Editing a minibinder against a DUF3830 family protein

The target was a DUF3830 family protein, or possibly one domain of it: MKLRMNVAGEPVCLIEVWEDKVPNLARELRAKLPMKSVLQHGKLIGDMVFFTMPIVAPWENKYKTEEVGKLRREKYGKATGSVCFYSPRQQFCVVYGDDTAEEPLPISYIGEVVEGSLQLRVTGLETWFDQGRVVELEIVD

The starting minibinder was: SEEAQQYLTAIATTAGMIADAIQRYFKYVNSDDEDEDPEEKARRAAEMKQRIIDSFGLLGRLLGRFYRKFLA

Predicted starting complex, target first:
């Protein structure tokens, strides 16, 4: 499943969600997208932006946040581009840079950024200073 | 309005995340893991604290945007 994330009306990145690893979340996304939300900076986790969705899904492809960072660094040499869902707060989370917290918080590792990493980094840095811009998420294809 | 509700939800979410992070910080600082390097523990604790402080700044900016957009 490919998603486009737009911020303040502009395309930012394309995201691949692994439907085989997160089937319940994928079903909810197909049922409820497209949608709008409020983009926030997740400094508690590091170089991450997130937004809340009206989607209830179980933990799927479950890791600790520090494990996701380690897996990404092992495979790609950087943490950038991981996409996760935090079920208790219904948060769609996108890592835009390499500064990530080393915490054992549970998270669903749902996919990755496949295009637009540079614009995502710009968007992430901007969100630090301009929190609360409208984010849109939509299925492409 | 629906947009105003989304901002209020975002504000409440941020406040809850900060509260949880504060609880995790004190739990970690007060833990006693004999296998953990004390200098590394101090470094991690300082990083956690700084992330909490910065997150209050983010909350403040979100509140400011809500005020300008819906109350000003």
């Amino acid at each position: 499943m490919k998603l486009r994330m737009n911020v303040a009306g502009e395309p930012v990145c394309l995201i691949e969600v692994w439907e085989d690893k997160v089937p319940n979340l994928a079903r909810e996304l197909r049922a409820k997208l497209p949608m709008k939300s409020v983009l926030q900076h997740g400094k508690l986790i590091g170089d991450m932006v997130f937004f809340t969705m009206p989607i209830v899904a179980p933990w799927e492809n479950k890791y600790k946040t520090e494990e996701v960072g380690k897996l990404r660094r092992e495979k790609y040499g950087k943490a950038t581009g991981s996409v996760c869902f935090y079920s208790p707060r219904q948060q769609f989370c996108v890592v835009y840079g390499d500064d990530t917290a080393e915490e054992p918080l549970p998270i669903s590792y749902i996919g990755e950024v496949v295009e637009g990493s540079l614009q995502l980094r710009v968007t992430g840095l901007e969100t630090w200073f301009d929190q609360g811009r409208v984010v849109e998420l939509e299925i492409v294809d | 309005s629906e947009e105003a509700q989304q901002y209020l939800t975002a504000i409440a979410t941020t406040a809850g995340m900060i509260a949880d992070a504060i609880q995790r910080y004190f739990k970690y600082v007060n833990s006693d893991d004999e296998d953990e390097d004390p200098e590394e523990k101090a470094r991690r604790a300082a990083e956690m604290k700084q992330r909490i402080i910065d997150s209050f700044g983010l909350l403040g900016r979100l509140l400011g945007r809500f005020y300008r957009k819906f109350l000003a």

All structures and binding outcomes here were computed, and none was measured.

The first mutant carried L58F, in the binder's second helix, and the modelled interface stayed about level. Leucine had rested against target H41, K43, W128 and Q131, and phenylalanine met the same residues. Its backbone lost a hydrogen bond to target Q131, while binder R65 gained one to that residue's backbone and binder T13 reached target F50. The ring apparently offered no net advantage, so the starting design remained the template.

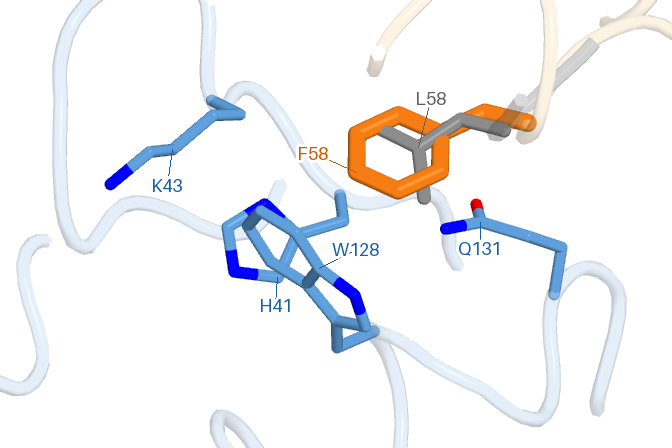
L58F is shown with the old side chain in gray, the new one in orange, and target H41, K43, W128 and Q131 in blue. Dashes in these pictures mark polar contacts in a single prediction; some don't hold up in repeat predictions, and the text doesn't count them.

With R51Q and L62K, both in helix 2, the design was predicted to bind far worse. R51 had formed a salt bridge with target D99, hydrogen-bonded to the K43 backbone and lain against L44 and A101, while binder L62 touched target Q131. The mutant could not be placed reliably, so the cause could have been the charge removed, the charge added at a packing position, or both.

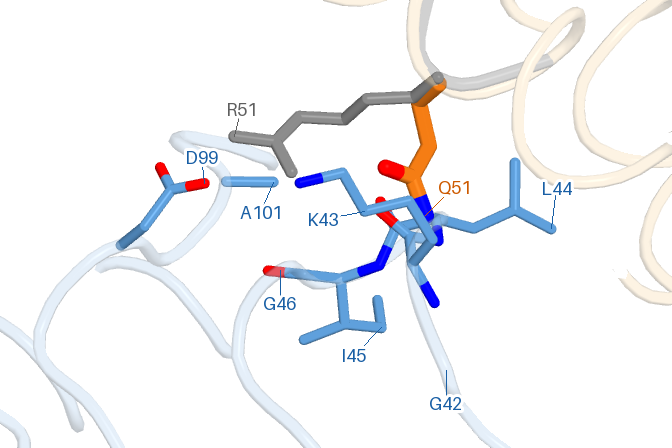
R51Q is overlaid on the template's pose near target K43, L44, D99 and A101.

Y7F and D20P, in helix 1, made the modelled interaction much weaker. Phenylalanine lacked the hydroxyl with which Y7 had presumably bonded to the target's G132 backbone. Proline removed the salt bridge from D20 to target R89 and, having no amide hydrogen, probably strained the helix. No dependable complex emerged to distinguish these effects.

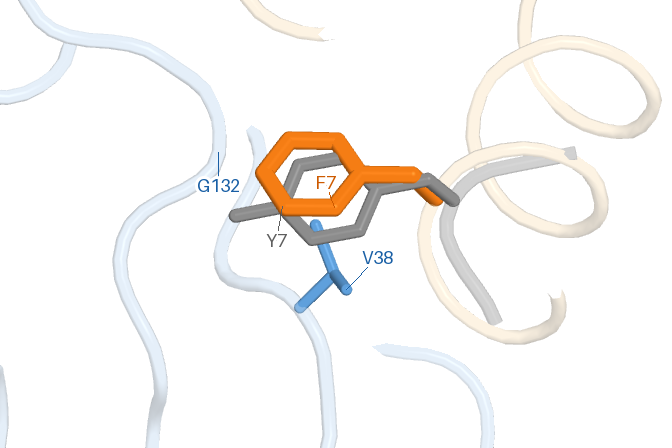
Y7F is superposed on the template's pose beside target V38 and G132.

The next mutant combined E3S and D20Y in helix 1, and the modelled interface deteriorated sharply, leaving the binder's placement uncertain. E3 had only grazed target V134. The likelier cause was therefore replacing the acidic partner of target R89 with a bulky neutral ring, although neither edit was tested alone.

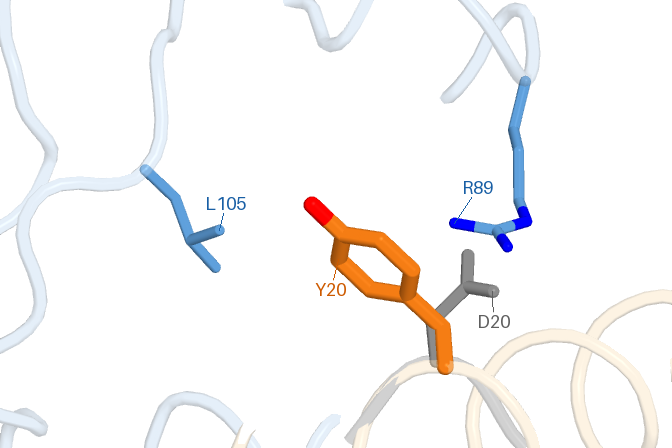
D20Y is laid onto the template's pose with target R89 and L105.

Pairing R51Q with R65V in helix 2 gave a much weaker modelled interaction. R65 had made a salt bridge to target D130, bonded to the G132 backbone and lain along G132 and R133, a reach that valine could hardly match. There was no trustworthy structure to inspect. R51Q had now appeared twice with a large loss, but always with another interface edit.

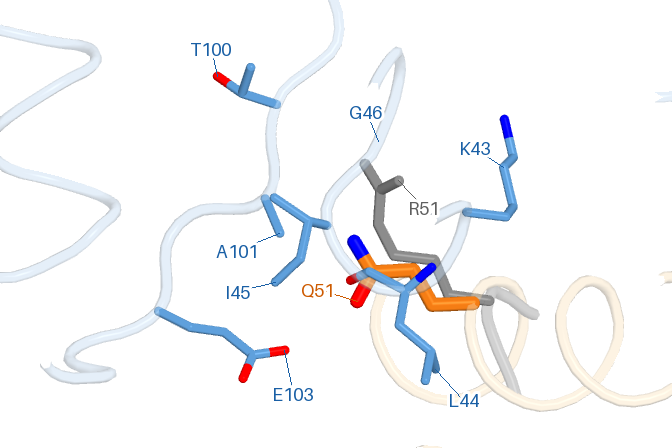
R51Q is set on the template's pose among target K43, L44, A101 and E103.

The mutant with T14I and A21I, in helix 1, was predicted to bind far worse. T14 had hydrogen-bonded to target Q40, and the small A21 had sat against target L44. Isoleucine removed a hydroxyl at one site and may have crowded the other, but the docking was too uncertain to show which mattered.

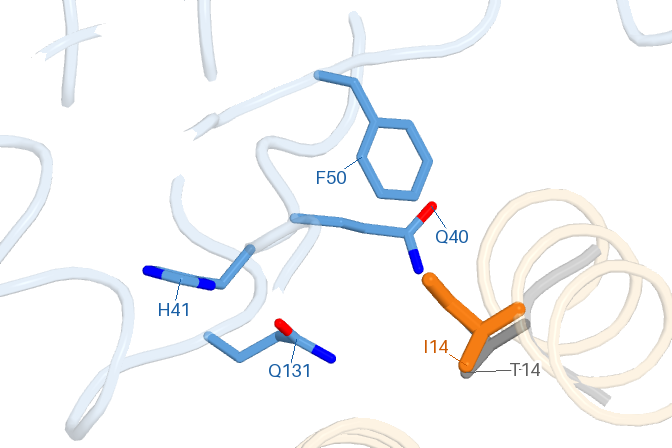
T14I is overlaid on the template's pose with target Q40, H41, F50 and Q131.

When D20F in helix 1 came with I52M in helix 2, the modelled interface deteriorated. F20 gave up the salt bridge to target R89 and settled against target L105, which binder R24 no longer packed against. Binder residue 52 only brushed target L44, before and after. The new nonpolar contact seemed a poor exchange for the charge pair.

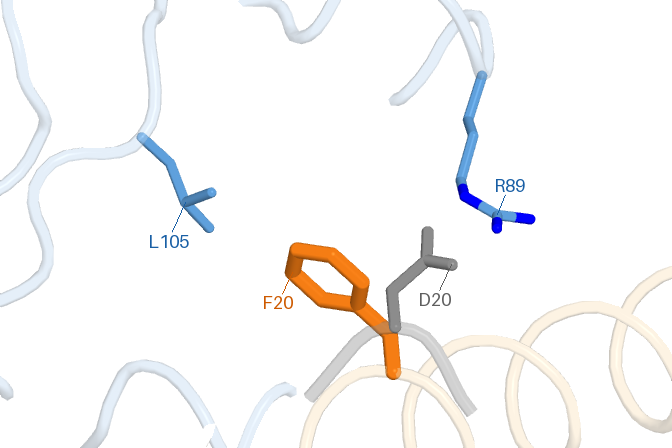
D20F is shown with target R89 and L105.

Y7Q in helix 1 and R61I in helix 2 together weakened the modelled interaction. Glutamine kept the hydrogen bond to the target's G132 backbone but lost the ring's packing against V38 and G132. Nearby, binder Q6 lost its bond to target K36, and binder A10 its contact with target V38. R61 had bonded to the target's W128 backbone and leaned on F129, whereas isoleucine merely skimmed W128. Either loss could have contributed.

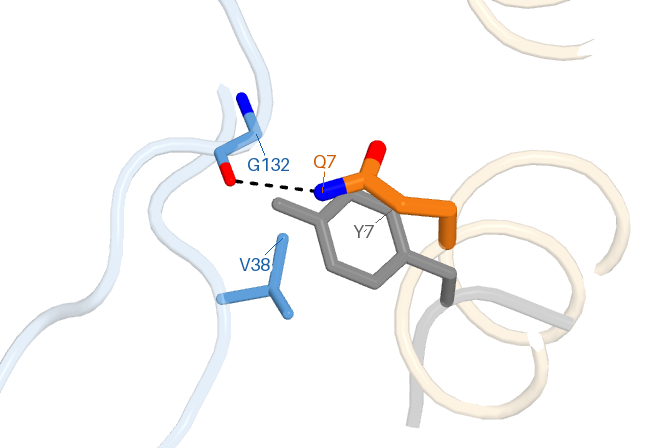
Y7Q appears beside target V38 and G132.

With Q6F in helix 1 and R61V in helix 2, the modelled interface deteriorated badly. Q6 and R61 had hydrogen-bonded to the target backbone at K36 and W128, respectively, and neither new side chain could do so. That was a plausible explanation, though the predicted arrangement was too doubtful to confirm it. The template was still the starting design.

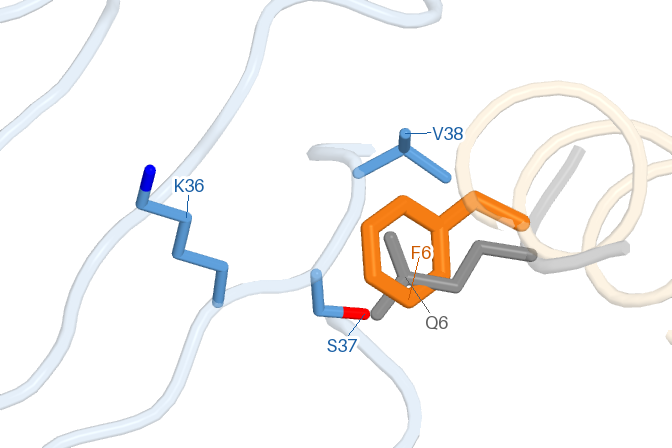
Q6F is drawn with target K36, S37 and V38.

R51K, alone in helix 2, strengthened the modelled interaction, and this mutant became the template. Lysine stayed against target L44 but gave up the D99 salt bridge, the A101 contact and the bond to the K43 backbone. It also no longer sat close to the positive charge of target K43, and a similar unfavorable approach between binder E40 and target E102 disappeared. Reduced repulsion may have helped, but the contacts did not clearly explain the gain.

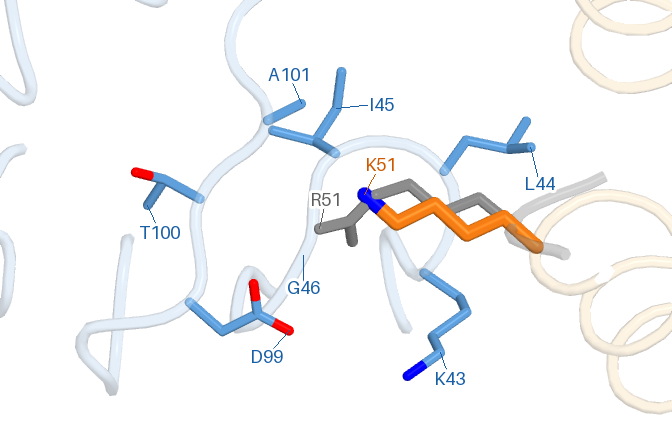
R51K is shown among target K43, L44, D99 and A101.

G16E, in helix 1, left the modelled interaction essentially unchanged and was not kept. Glycine had been at the edge of contact with target R89, and so was glutamate. Simply putting an acid near that arginine did not produce a salt bridge.

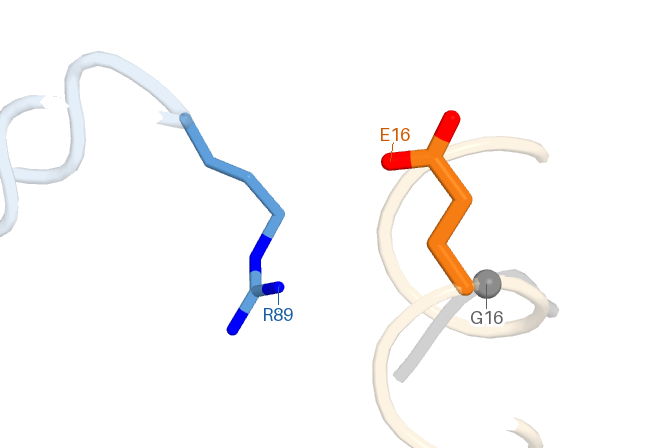
G16E is drawn next to target R89.

The single edit T14L, in helix 1, gave a mutant predicted to bind far worse, with no credible placement on the target. Leucine could not replace threonine's hydrogen bond to target Q40. In keeping with the earlier mutant containing T14I, this suggested that a purely aliphatic side chain suited this partly polar site poorly.

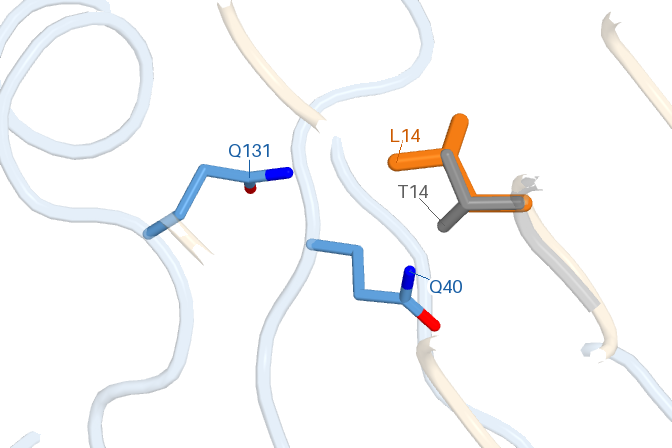
T14L is superposed on the template's pose near target Q40 and Q131.

The modelled interaction became much weaker with D20E in helix 1 and L62P in helix 2. Glutamate preserved the charge that had paired with target R89, albeit on a longer arm. Proline replaced a leucine lying against target Q131 and could have distorted the helix, making it the stronger suspect, but the complex was too poorly defined to tell.

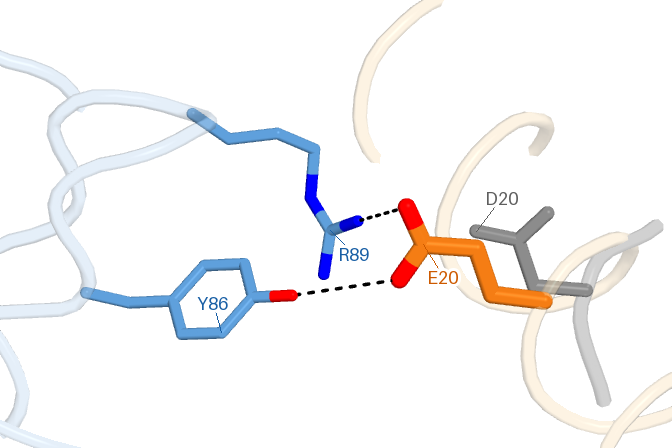
D20E appears with target Y86 and R89.

T14Y in helix 1 came with the reversion K51R in helix 2, and the modelled interface improved, making this mutant the template. Tyrosine exchanged the hydrogen bond to target Q40 for one to the H41 backbone, and laid its ring against Q40, H41 and F50. R51 recovered its original contacts, including the salt bridge to target D99. Because the mutant differed from the start only by T14Y, its advantage over the start belonged to the tyrosine. Unlike leucine or isoleucine, it could add packing while still supplying a hydrogen bond, which probably explained the difference.

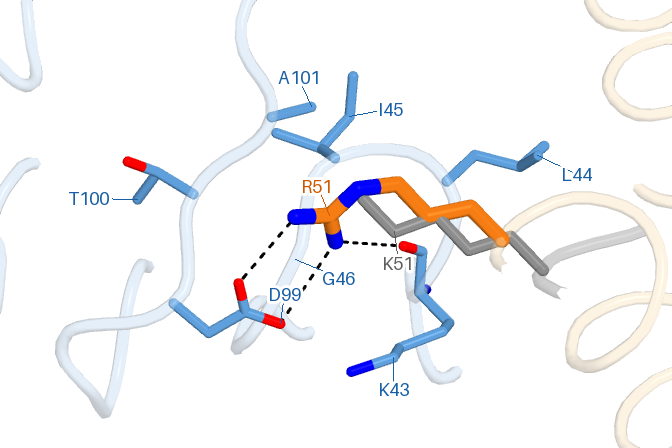
K51R is shown with target K43, L44, D99 and A101.

A mutant bearing Y7N in helix 1 and R61L in helix 2 was predicted to bind much worse and could not be docked convincingly. Asparagine removed the ring that had covered target V38 and G132. R61 had been lying against target W128, F129 and Q131, and leucine could not reproduce its bond to the W128 backbone. Again, the shares of these two positions could not be separated.

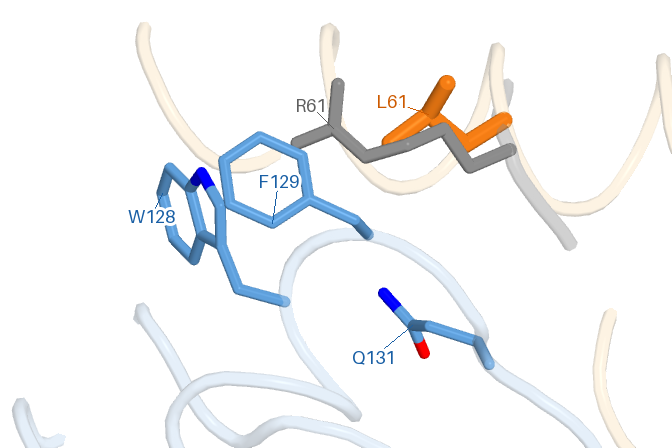
R61L is drawn against target W128, F129 and Q131.

After R44L and R65I, both in helix 2, the modelled interface deteriorated severely. Binder R44 had bonded to the backbone of target E102, while R65 had paired with target D130 and bonded to the Q131 backbone. No reliable new contacts were available, but stripping positive, hydrogen-bonding groups from beside acidic target loops was a likely cause.

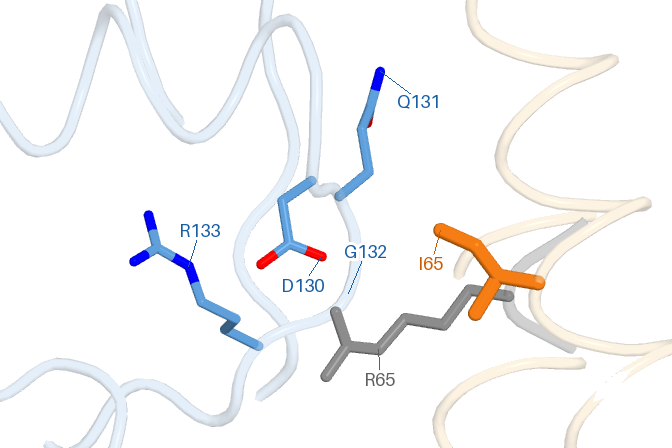
R65I is shown beside target D130, Q131, G132 and R133.

T13D in helix 1 and D54L in helix 2 strengthened the modelled interaction, and both were kept. T13 had scarcely reached target T52, R89 and Q91, whereas D13 engaged R89 through a salt bridge and a hydrogen bond from its own backbone. L54 retained the aspartate's contact with target W128 and added packing against target K43, although binder Y14 lost its packing against target H41. Both the charge pairing and the added nonpolar surface made chemical sense, and neither could be credited alone.

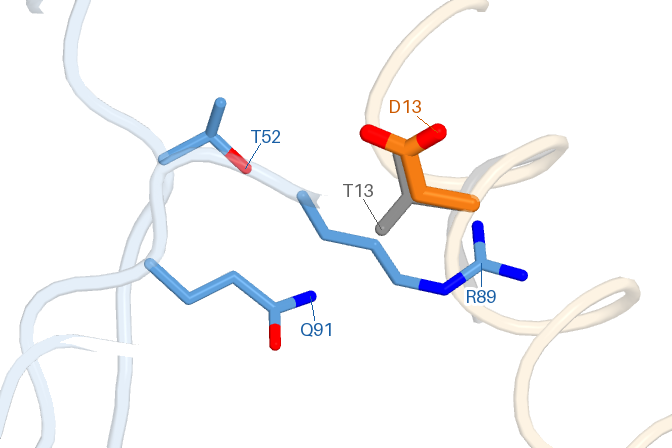
T13D appears with target T52, R89 and Q91.

That mutant was the best design, carrying T13D, T14Y and D54L. Its interface was confidently modelled, and it was predicted to bind far better than the start. Its sequence was: SEEAQQYLTAIADYAGMIADAIQRYFKYVNSDDEDEDPEEKARRAAEMKQRIILSFGLLGRLLGRFYRKFLA

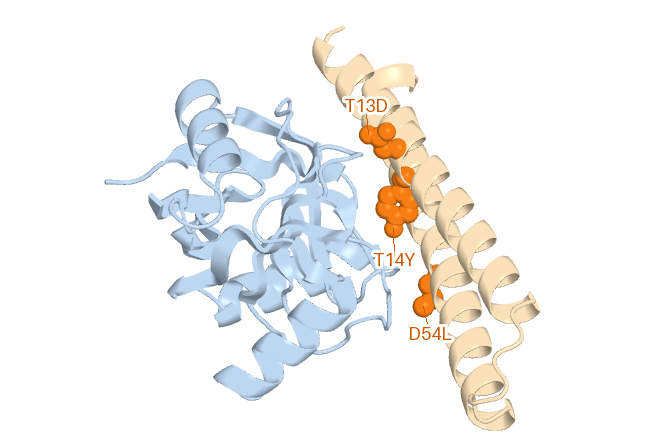
The whole final complex is shown with the target in pale blue, the binder in pale orange and the side chains that differ from the start as orange spheres.

On binder helix 1, the predictions favored a side chain at position 14 that could both pack and hydrogen-bond near target Q40, H41 and F50, with tyrosine the best tried. They also favored aspartates at binder positions 13 and 20 to pair with target R89, and tyrosine at 7 over target V38 and G132. Binder Q6 bonded to the target backbone, while binder A21 and the untested M17 covered target L44.

On helix 2, the predictions favored a long basic residue, lysine or arginine, at 51 beside target L44, and arginines at 61 and 65 to reach the target backbone and D130. Leucines at binder positions 54, 58 and 62 supplied packing around target W128 and Q131, with phenylalanine tolerated at 58. The changes to avoid were an aliphatic residue at 14, prolines within the helices, loss of charge at 20 or 51, and hydrophobic replacements for the hydrogen-bonding arginines. Of these warnings, only the first rested on an isolated edit, and the others were inferred from pairs.